User: A loop tyrosine, set between helices, marks the site I am studying on the constitutive methylated-DNA--protein-cysteine methyltransferase from Bacteroidota.

The target is: MSNDLSSLYLKVWELTAQVPYGRVTTYGAIANAIGSKSSARFVGIALAHCYLAPFYVPAHRVVNRNGLLTGRHHFPGNQMQELLENEGIIVTDNQVKKFKELFWQDWNERQCK

The starting antibody Fv is: VH: QVQLVQSGAEVKKPGSSVKVSCKASGGNFKDAYIHWVRQAPGQGLEWMGGIILLIEYADYNQRFKGRVTITADESTSTAYMELSSLRSEDTAVYYCARHKRGGFTGTFESYWGQGTLVTVSS VL: DIVMTQTPLSLSVTPGQPASISCRSSQSLLQSIGLTYLHWYLQKPGQSPQLLIYFASNRASGVPDRFSGSGSGTDFTLKISRVEAEDVGVYYCMQDHQWPLTFGQGTKLEIK

Here is the predicted structure of the unmutated complex.
Amino acid sequence: MSNDLSSLYLKVWELTAQVPYGRVTTYGAIANAIGSKSSARFVGIALAHCYLAPFYVPAHRVVNRNGLLTGRHHFPGNQMQELLENEGIIVTDNQVKKFKELFWQDWNERQCK
Amino acid sequence: QVQLVQSGAEVKKPGSSVKVSCKASGGNFKDAYIHWVRQAPGQGLEWMGGIILLIEYADYNQRFKGRVTITADESTSTAYMELSSLRSEDTAVYYCARHKRGGFTGTFESYWGQGTLVTVSS
Amino acid sequence: DIVMTQTPLSLSVTPGQPASISCRSSQSLLQSIGLTYLHWYLQKPGQSPQLLIYFASNRASGVPDRFSGSGSGTDFTLKISRVEAEDVGVYYCMQDHQWPLTFGQGTKLEIK
């Protein structure tokens, strides 16, 4: 297994872990934060394996660019929506309501602390 | 059936190192974790560290970091734990454990080796 | 680190009677796909730990149905509906939510 691949998995999980309670981000935003060695497709693959991470990864907070819960099939039942609703996020027709207001990608601010 | 067989008991002097092996048979070696857990005489279970085999990522309990190295050899389906700078309080039974999380199925498997007694005495 | 607190630390039970063991975590064990990463182990005298209950409430293969687990969030319970002589040993809860993995201190079950 390549060390590059393992570091990309961990980076996806670490960036996802920083998404605040009650906020969401996108596969593309995580890919952009990682840079040229990643893509939105790879982020999706890495999050499908988030159950392997050695820390809590709030994968339910990652949606597509339109706010759709495209990763919901990786959760038991409707747990992705339930996890978001428990955080005060309204989901209708597998889509986050007020997505643009809830969208978060402020990883650079966390690096200053 | 997954089985874990550990190397045999060891008697070590203070200041030396020990390397315990854990050979897995059955199942897919890379779709799991190998954890190392020790148990001092009459005491509870203490996690030393683990390795995520799929991505070859190892990390350690902070109290052992610097003295513990965990590695794996996929070709032989064997994991290793090396503990350096041994002290008398490192006398314990050292277990390896294979944990498998079944993502979408919501299942979990945990298989333990037989344990390896390491005695540290002068 | 997630602290796991077990009560009681020792339990003496008449055969055929129920037993109950509590485990509390210092933070929620709800994980990435909505599962609660709390497991129960039994270590019989002279043996390696063996998995009894996974994800708070699921019995592992081969575990008798007199064993059950329950709880959510931070409070968990292992119950044995009718204790048998073979149930003697030390019971541990363990969180698998994050590294470092942490165990409760153990509950020694004895037959009186």

How do they meet?

Advisor: The structures, and every verdict on whether binding rises, falls or holds, come from computation rather than measurement. Numbering is sequential along each chain. HC and LC mark the antibody's heavy and light chains, and unprefixed residues are the target's.

That tyrosine is Tyr56, and the light chain lies against it and Pro54. The heavy chain covers Tyr51, Leu52 and the helix bearing Tyr9, Leu10 and Trp13.

User: Characterise the effect of LC p.Gln31Arg on binding.

Advisor: Neutral: predicted binding is essentially unaltered, so the starting design stays. In CDR-L1, arginine rests against Tyr56 as glutamine does, but loses the hydrogen bond to the Phe55 backbone. New contacts elsewhere, including a bond from LC Ser32 to Tyr56, may compensate.

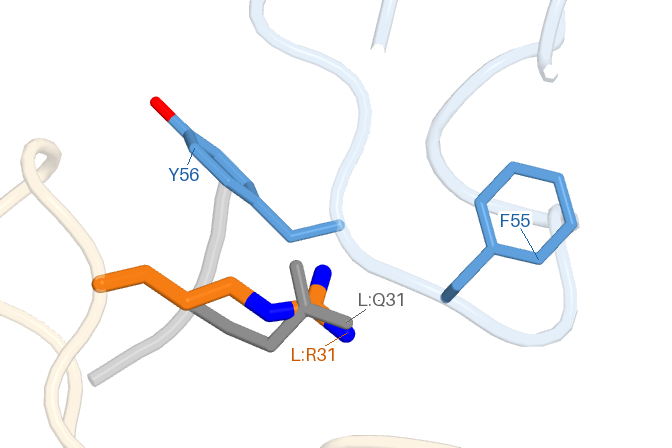
LC p.Gln31Arg beside Phe55 and Tyr56, with the old binder laid onto the new pose, the old side chain gray, the new one orange and target residues blue. Only one of the repeated predictions is pictured each time, with dashes for its possible hydrogen bonds; the discussion ignores those that don't recur across predictions.

User: If the binder carries HC p.Gly103Asp + LC p.His97Val, does binding get stronger?

Advisor: Yes, it is predicted to get much stronger, making this the best design so far. In CDR-H3, aspartate packs against Tyr51, which glycine only grazes. In CDR-L3, histidine's packing on Tyr56 gives way to a hydrogen bond between the backbones. The pose shifts too, and LC Ser32 bonds to Tyr56 and Arg61. The loops may simply seat better, but neither mutation can take the credit alone.

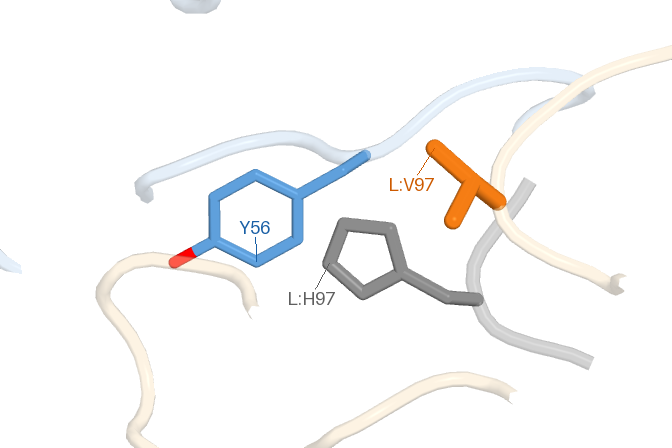
LC p.His97Val beside Tyr56.

User: Would HC p.Ile55Phe + LC p.Ile33Val make that design worse or better?

Advisor: Far worse, by prediction. In CDR-H2, phenylalanine meets Ser6, Tyr9 and Trp13 just as isoleucine does, while the CDR-L1 valine keeps Tyr56 and adds Leu83. Elsewhere, HC Arg101 and HC Asp103 lose their hold on Tyr51, and HC Ile52 leaves Pro54. Those indirect losses may explain the cost.

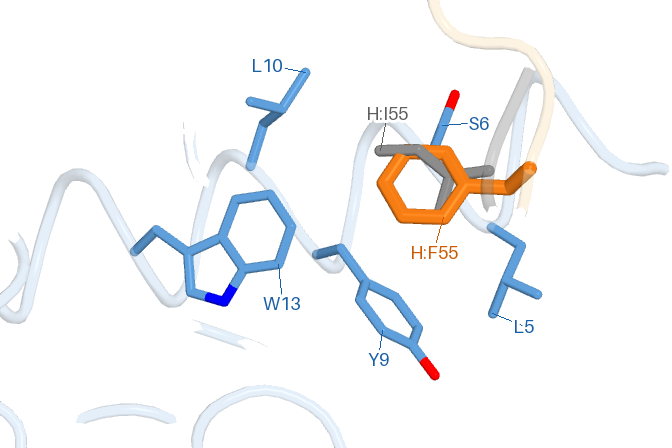
HC p.Ile55Phe among Leu5, Ser6, Tyr9, Leu10 and Trp13.

User: Is the HC p.Leu54Ser + HC p.Asp103Tyr variant a poorer binder than the best design so far?

Advisor: Yes, it is computed to be much poorer. It removes a CDR-H2 leucine lying against His49 and Leu52, and puts a bulky ring where aspartate meets Tyr51. The variant cannot be placed reliably on the target, so its contacts offer no explanation.

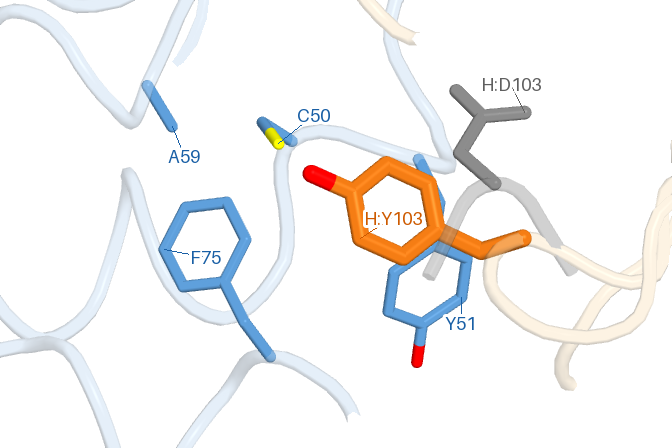
HC p.Asp103Tyr with Cys50, Tyr51, Ala59 and Phe75.

User: Can you tell me whether HC p.Tyr33Thr makes a weaker binder?

Advisor: Not weaker; predicted binding is stronger, in fact, and this becomes the best design so far. The CDR-H1 tyrosine packs against Leu52, whereas threonine hardly reaches it. HC Phe104 gains Leu83, and the LC Ile33 backbone loses its bond to Tyr56. A smaller residue may ease the fit, though the contacts do not clearly explain the gain.

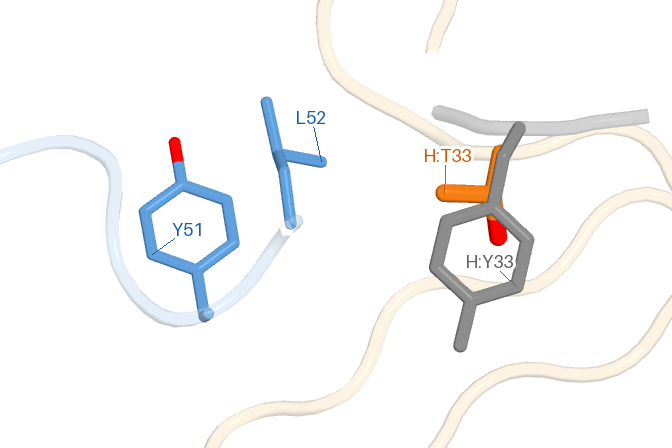
HC p.Tyr33Thr beside Tyr51 and Leu52.

User: Is HC p.Arg101Ser harmful or helpful to the complex?

Advisor: Neither; it is modelled as roughly neutral and is not kept. In this design the CDR-H3 arginine only brushes Tyr51, Ala53, Phe55 and Tyr56, and serine brushes Tyr51 alone. The long, charged side chain apparently contributes little.

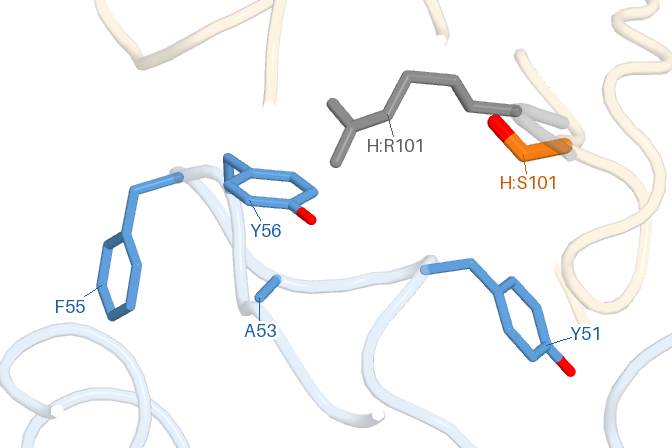
HC p.Arg101Ser near Tyr51, Ala53, Phe55 and Tyr56.

User: Characterise the effect of HC p.Phe104Tyr + LC p.Trp99Asn.

Advisor: Unfavourable: predicted binding suffers. The CDR-H3 tyrosine keeps Phe75 and Leu83 and bonds to Tyr56, but gives up packing on Cys50 and Ala59 and a backbone bond to Gln79. In CDR-L3, asparagine retains tryptophan's packing and backbone bond with Pro54. Both mutations add polarity against largely nonpolar surfaces, so either could be responsible.

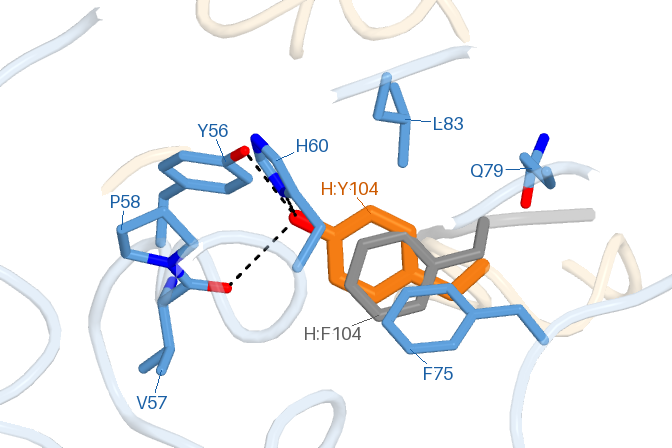
HC p.Phe104Tyr with Tyr56, Phe75, Gln79, Leu83 and neighbours.

User: With HC p.Leu54Val, would binding get stronger?

Advisor: No, it is expected to weaken instead. Leucine spans Tyr9, His49 and Leu52, while valine keeps only His49. Valine is also hydrophobic but shorter, which suggests that reach matters here.

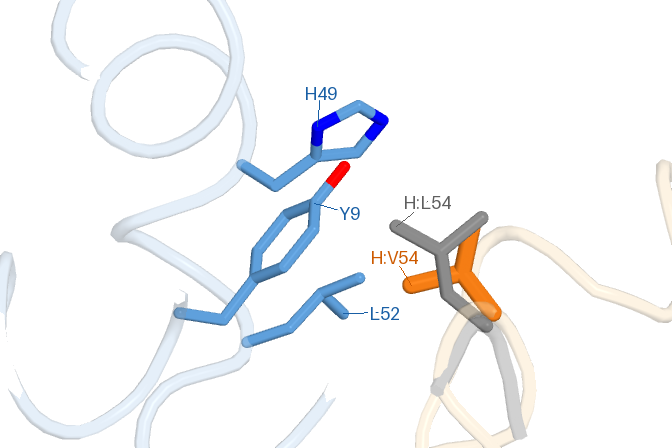
HC p.Leu54Val with Tyr9, His49 and Leu52.

User: Hypothetically, would HC p.Leu54His + HC p.Tyr57His make binding worse or better?

Advisor: Worse, as modelled. HC His54 trades leucine's packing for contact and a hydrogen bond with Glu14. HC His57, also in CDR-H2, leaves Leu10 for Gln18 and the Ala17 backbone. The pose shifts, breaking the CDR-L3 backbone bonds to Pro54 and Tyr56, and the new polar contacts seem not to repay these losses.

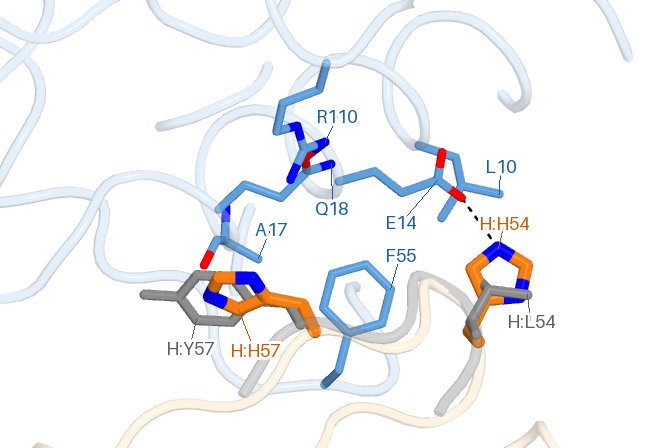
HC p.Leu54His + HC p.Tyr57His near Leu10, Glu14, Ala17 and Gln18, with the old binder laid onto the new pose.

User: Is HC p.Arg101Gly + HC p.Asp103Glu a poorer binder than the best design so far?

Advisor: No, it is predicted to be about equivalent, and is not carried forward. Glycine skims Tyr51, replacing an arginine that makes only glancing contact, and glutamate packs on Tyr51 as aspartate does. HC Phe104 exchanges Leu83 for Ala48, Tyr51 and His74. Either acid appears acceptable at HC position 103.

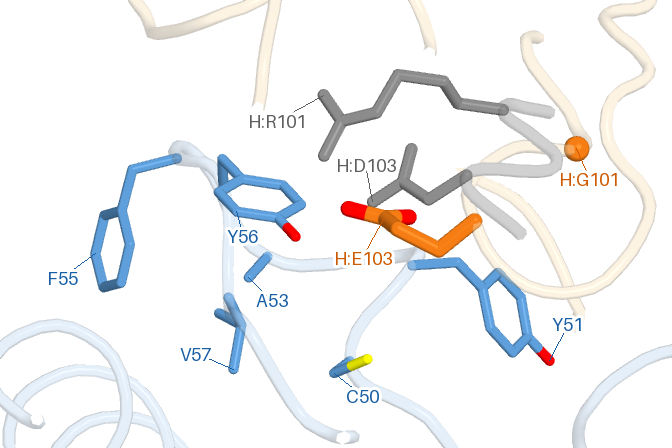
HC p.Arg101Gly + HC p.Asp103Glu near Cys50, Tyr51, Ala53, Phe55 and Tyr56.

User: I wonder whether HC p.Tyr57Val + LC p.Ile33Asn weakens binding.

Advisor: It strengthens predicted binding, in fact, giving a new best design so far. Valine keeps tyrosine's contact with Leu10 using less bulk. Where isoleucine leans on Leu83, asparagine lies against Tyr56 and bonds to it through its own backbone. HC Ile55 adds Leu10, and HC Phe104 swaps Leu83 for Ala48 and Tyr51. A closer fit around Leu10 and Tyr56 may be the reason, with the credit belonging to the pair.

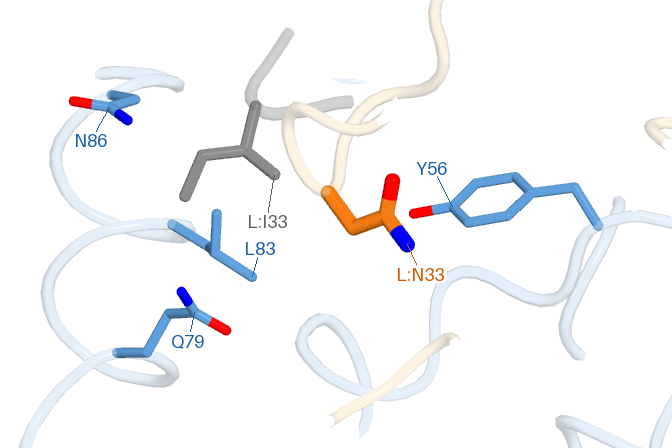
LC p.Ile33Asn with Tyr56, Gln79, Leu83 and Asn86.

User: Is HC p.Glu56Gly harmful or helpful?

Advisor: Neither; computed binding is about the same, so glutamate stays. This CDR-H2 residue only grazes Met1, and glycine makes no lasting contact, so there seems little to lose.

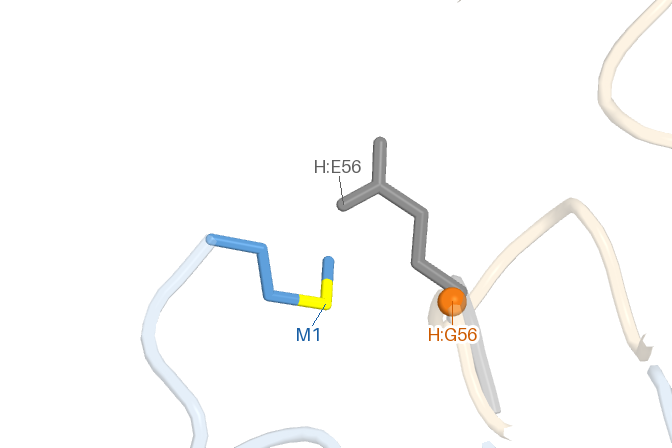
HC p.Glu56Gly near Met1.

User: Characterise the effect of HC p.Ile52Glu + LC p.Ser32Phe.

Advisor: Very unfavourable: predicted binding suffers greatly. The CDR-H2 isoleucine sits against Leu52 and Pro54, and the CDR-L1 serine bonds to Tyr56 and Arg61. No trustworthy pose emerges for the variant. A charge on a hydrophobic patch and a large ring replacing a small hydrogen-bonding residue are both plausible causes.

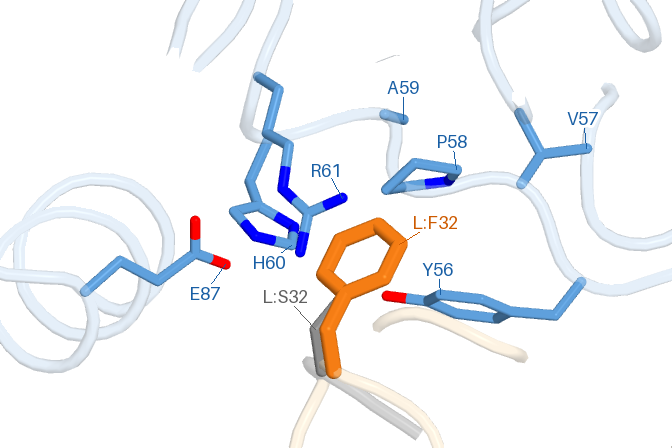
LC p.Ser32Phe near Tyr56, His60, Arg61 and Glu87, with the variant laid onto the earlier design's pose.

User: If the binder carries HC p.Phe104Ser + LC p.Ser32Leu, does binding get stronger?

Advisor: No, it is predicted to weaken sharply. Phenylalanine nestles among Ala48, Cys50, Tyr51, Ala59, His74 and Phe75, whereas serine merely brushes His74 and Pro76. The light-chain leucine touches Tyr56 and His60, but its side chain cannot hydrogen-bond to Tyr56 or Arg61. LC Asn33 also loses its bond to Tyr56, and LC Tyr37 its packing there. Lost packing and lost bonds probably both contribute.

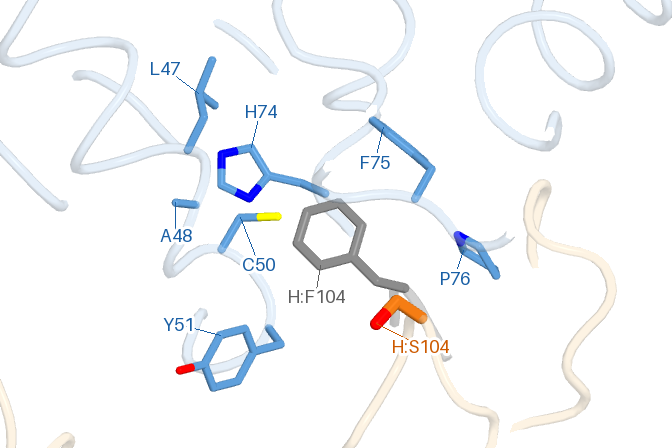
HC p.Phe104Ser among Ala48, Cys50, Tyr51, His74, Phe75 and Pro76.

User: Would LC p.Trp99Val make binding worse or better?

Advisor: Far worse, according to the prediction. Yet valine keeps tryptophan's backbone bond and packing with Pro54. HC Phe104 loses Tyr51, while HC Lys100 gains it and HC Leu54 gains Met1. These contacts do not explain so large a drop, though tryptophan's broad ring may cover the proline more fully.

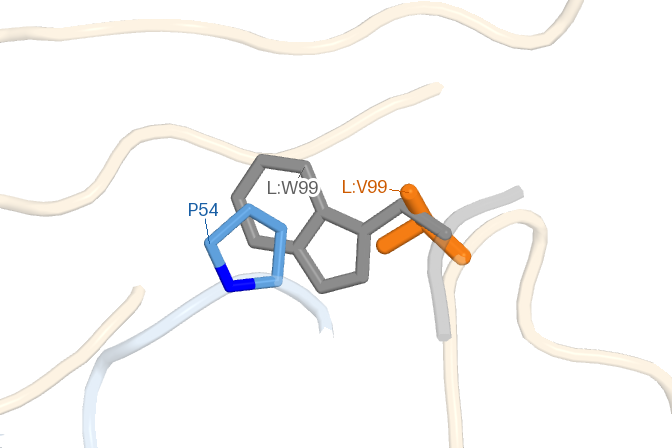
LC p.Trp99Val beside Pro54.

User: Is the LC p.Tyr37Val variant poorer than the best design so far?

Advisor: Yes, it is modelled as a poorer binder. This CDR-L1 tyrosine packs against Tyr56, while valine has no consistent target contact. The backbone bond between LC Val97 and Tyr56 also goes, and HC Phe104 loses Ala48 and Ala59, suggesting that the ring supports neighbouring loops.

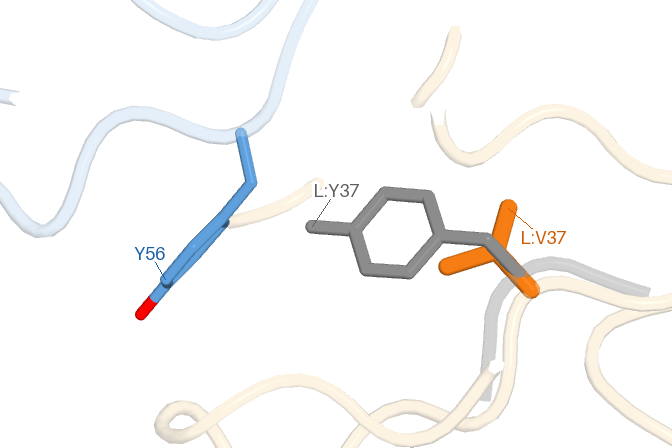
LC p.Tyr37Val beside Tyr56.

User: Which design ranks highest overall?

Advisor: The one carrying HC p.Tyr33Thr + HC p.Tyr57Val + HC p.Gly103Asp + LC p.Ile33Asn + LC p.His97Val. It is predicted to bind far better than the start, with a confidently modelled interface.

Its sequence is: VH: QVQLVQSGAEVKKPGSSVKVSCKASGGNFKDATIHWVRQAPGQGLEWMGGIILLIEVADYNQRFKGRVTITADESTSTAYMELSSLRSEDTAVYYCARHKRGDFTGTFESYWGQGTLVTVSS VL: DIVMTQTPLSLSVTPGQPASISCRSSQSLLQSNGLTYLHWYLQKPGQSPQLLIYFASNRASGVPDRFSGSGSGTDFTLKISRVEAEDVGVYYCMQDVQWPLTFGQGTKLEIK

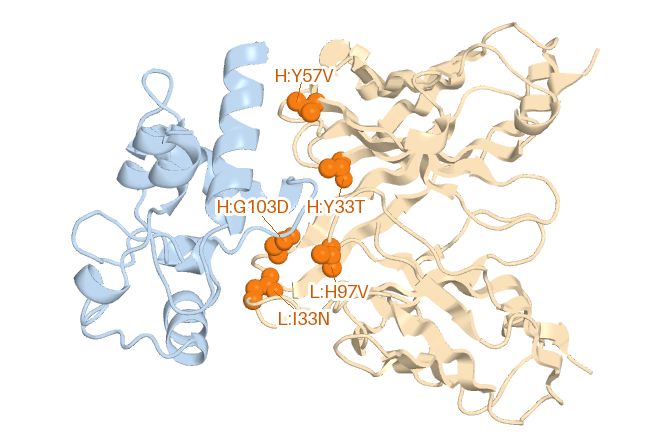
The whole final complex, with the target pale blue, the binder pale orange and the side chains that differ from the start as orange spheres.

User: What does this target want from a binder?

Advisor: The predictions favour a close fit around the loop from Pro54 to Tyr56. Aromatic LC Trp99 and LC Tyr37 pack against it, the backbones of LC Asn33, LC Val97 and LC Trp99 hydrogen-bond to it, and small, polar LC Ser32 links Tyr56 with Arg61.

On the heavy chain they favour hydrophobic packing: HC Phe104 between Cys50 and Phe75, and aliphatic HC Ile52, HC Leu54, HC Ile55 and HC Val57 across Leu52 and the helix bearing Tyr9. An acid suits HC position 103, beside Tyr51, and threonine is preferred to tyrosine at HC position 33. HC positions 56 and 101 tolerate much smaller residues.

They argue against shrinking HC Leu54, LC Tyr37 or LC Trp99. With less certainty, because these mutations come in pairs, they also disfavour bulk at LC position 32 or HC positions 55 and 103, and added polarity at HC positions 52, 54 and 104.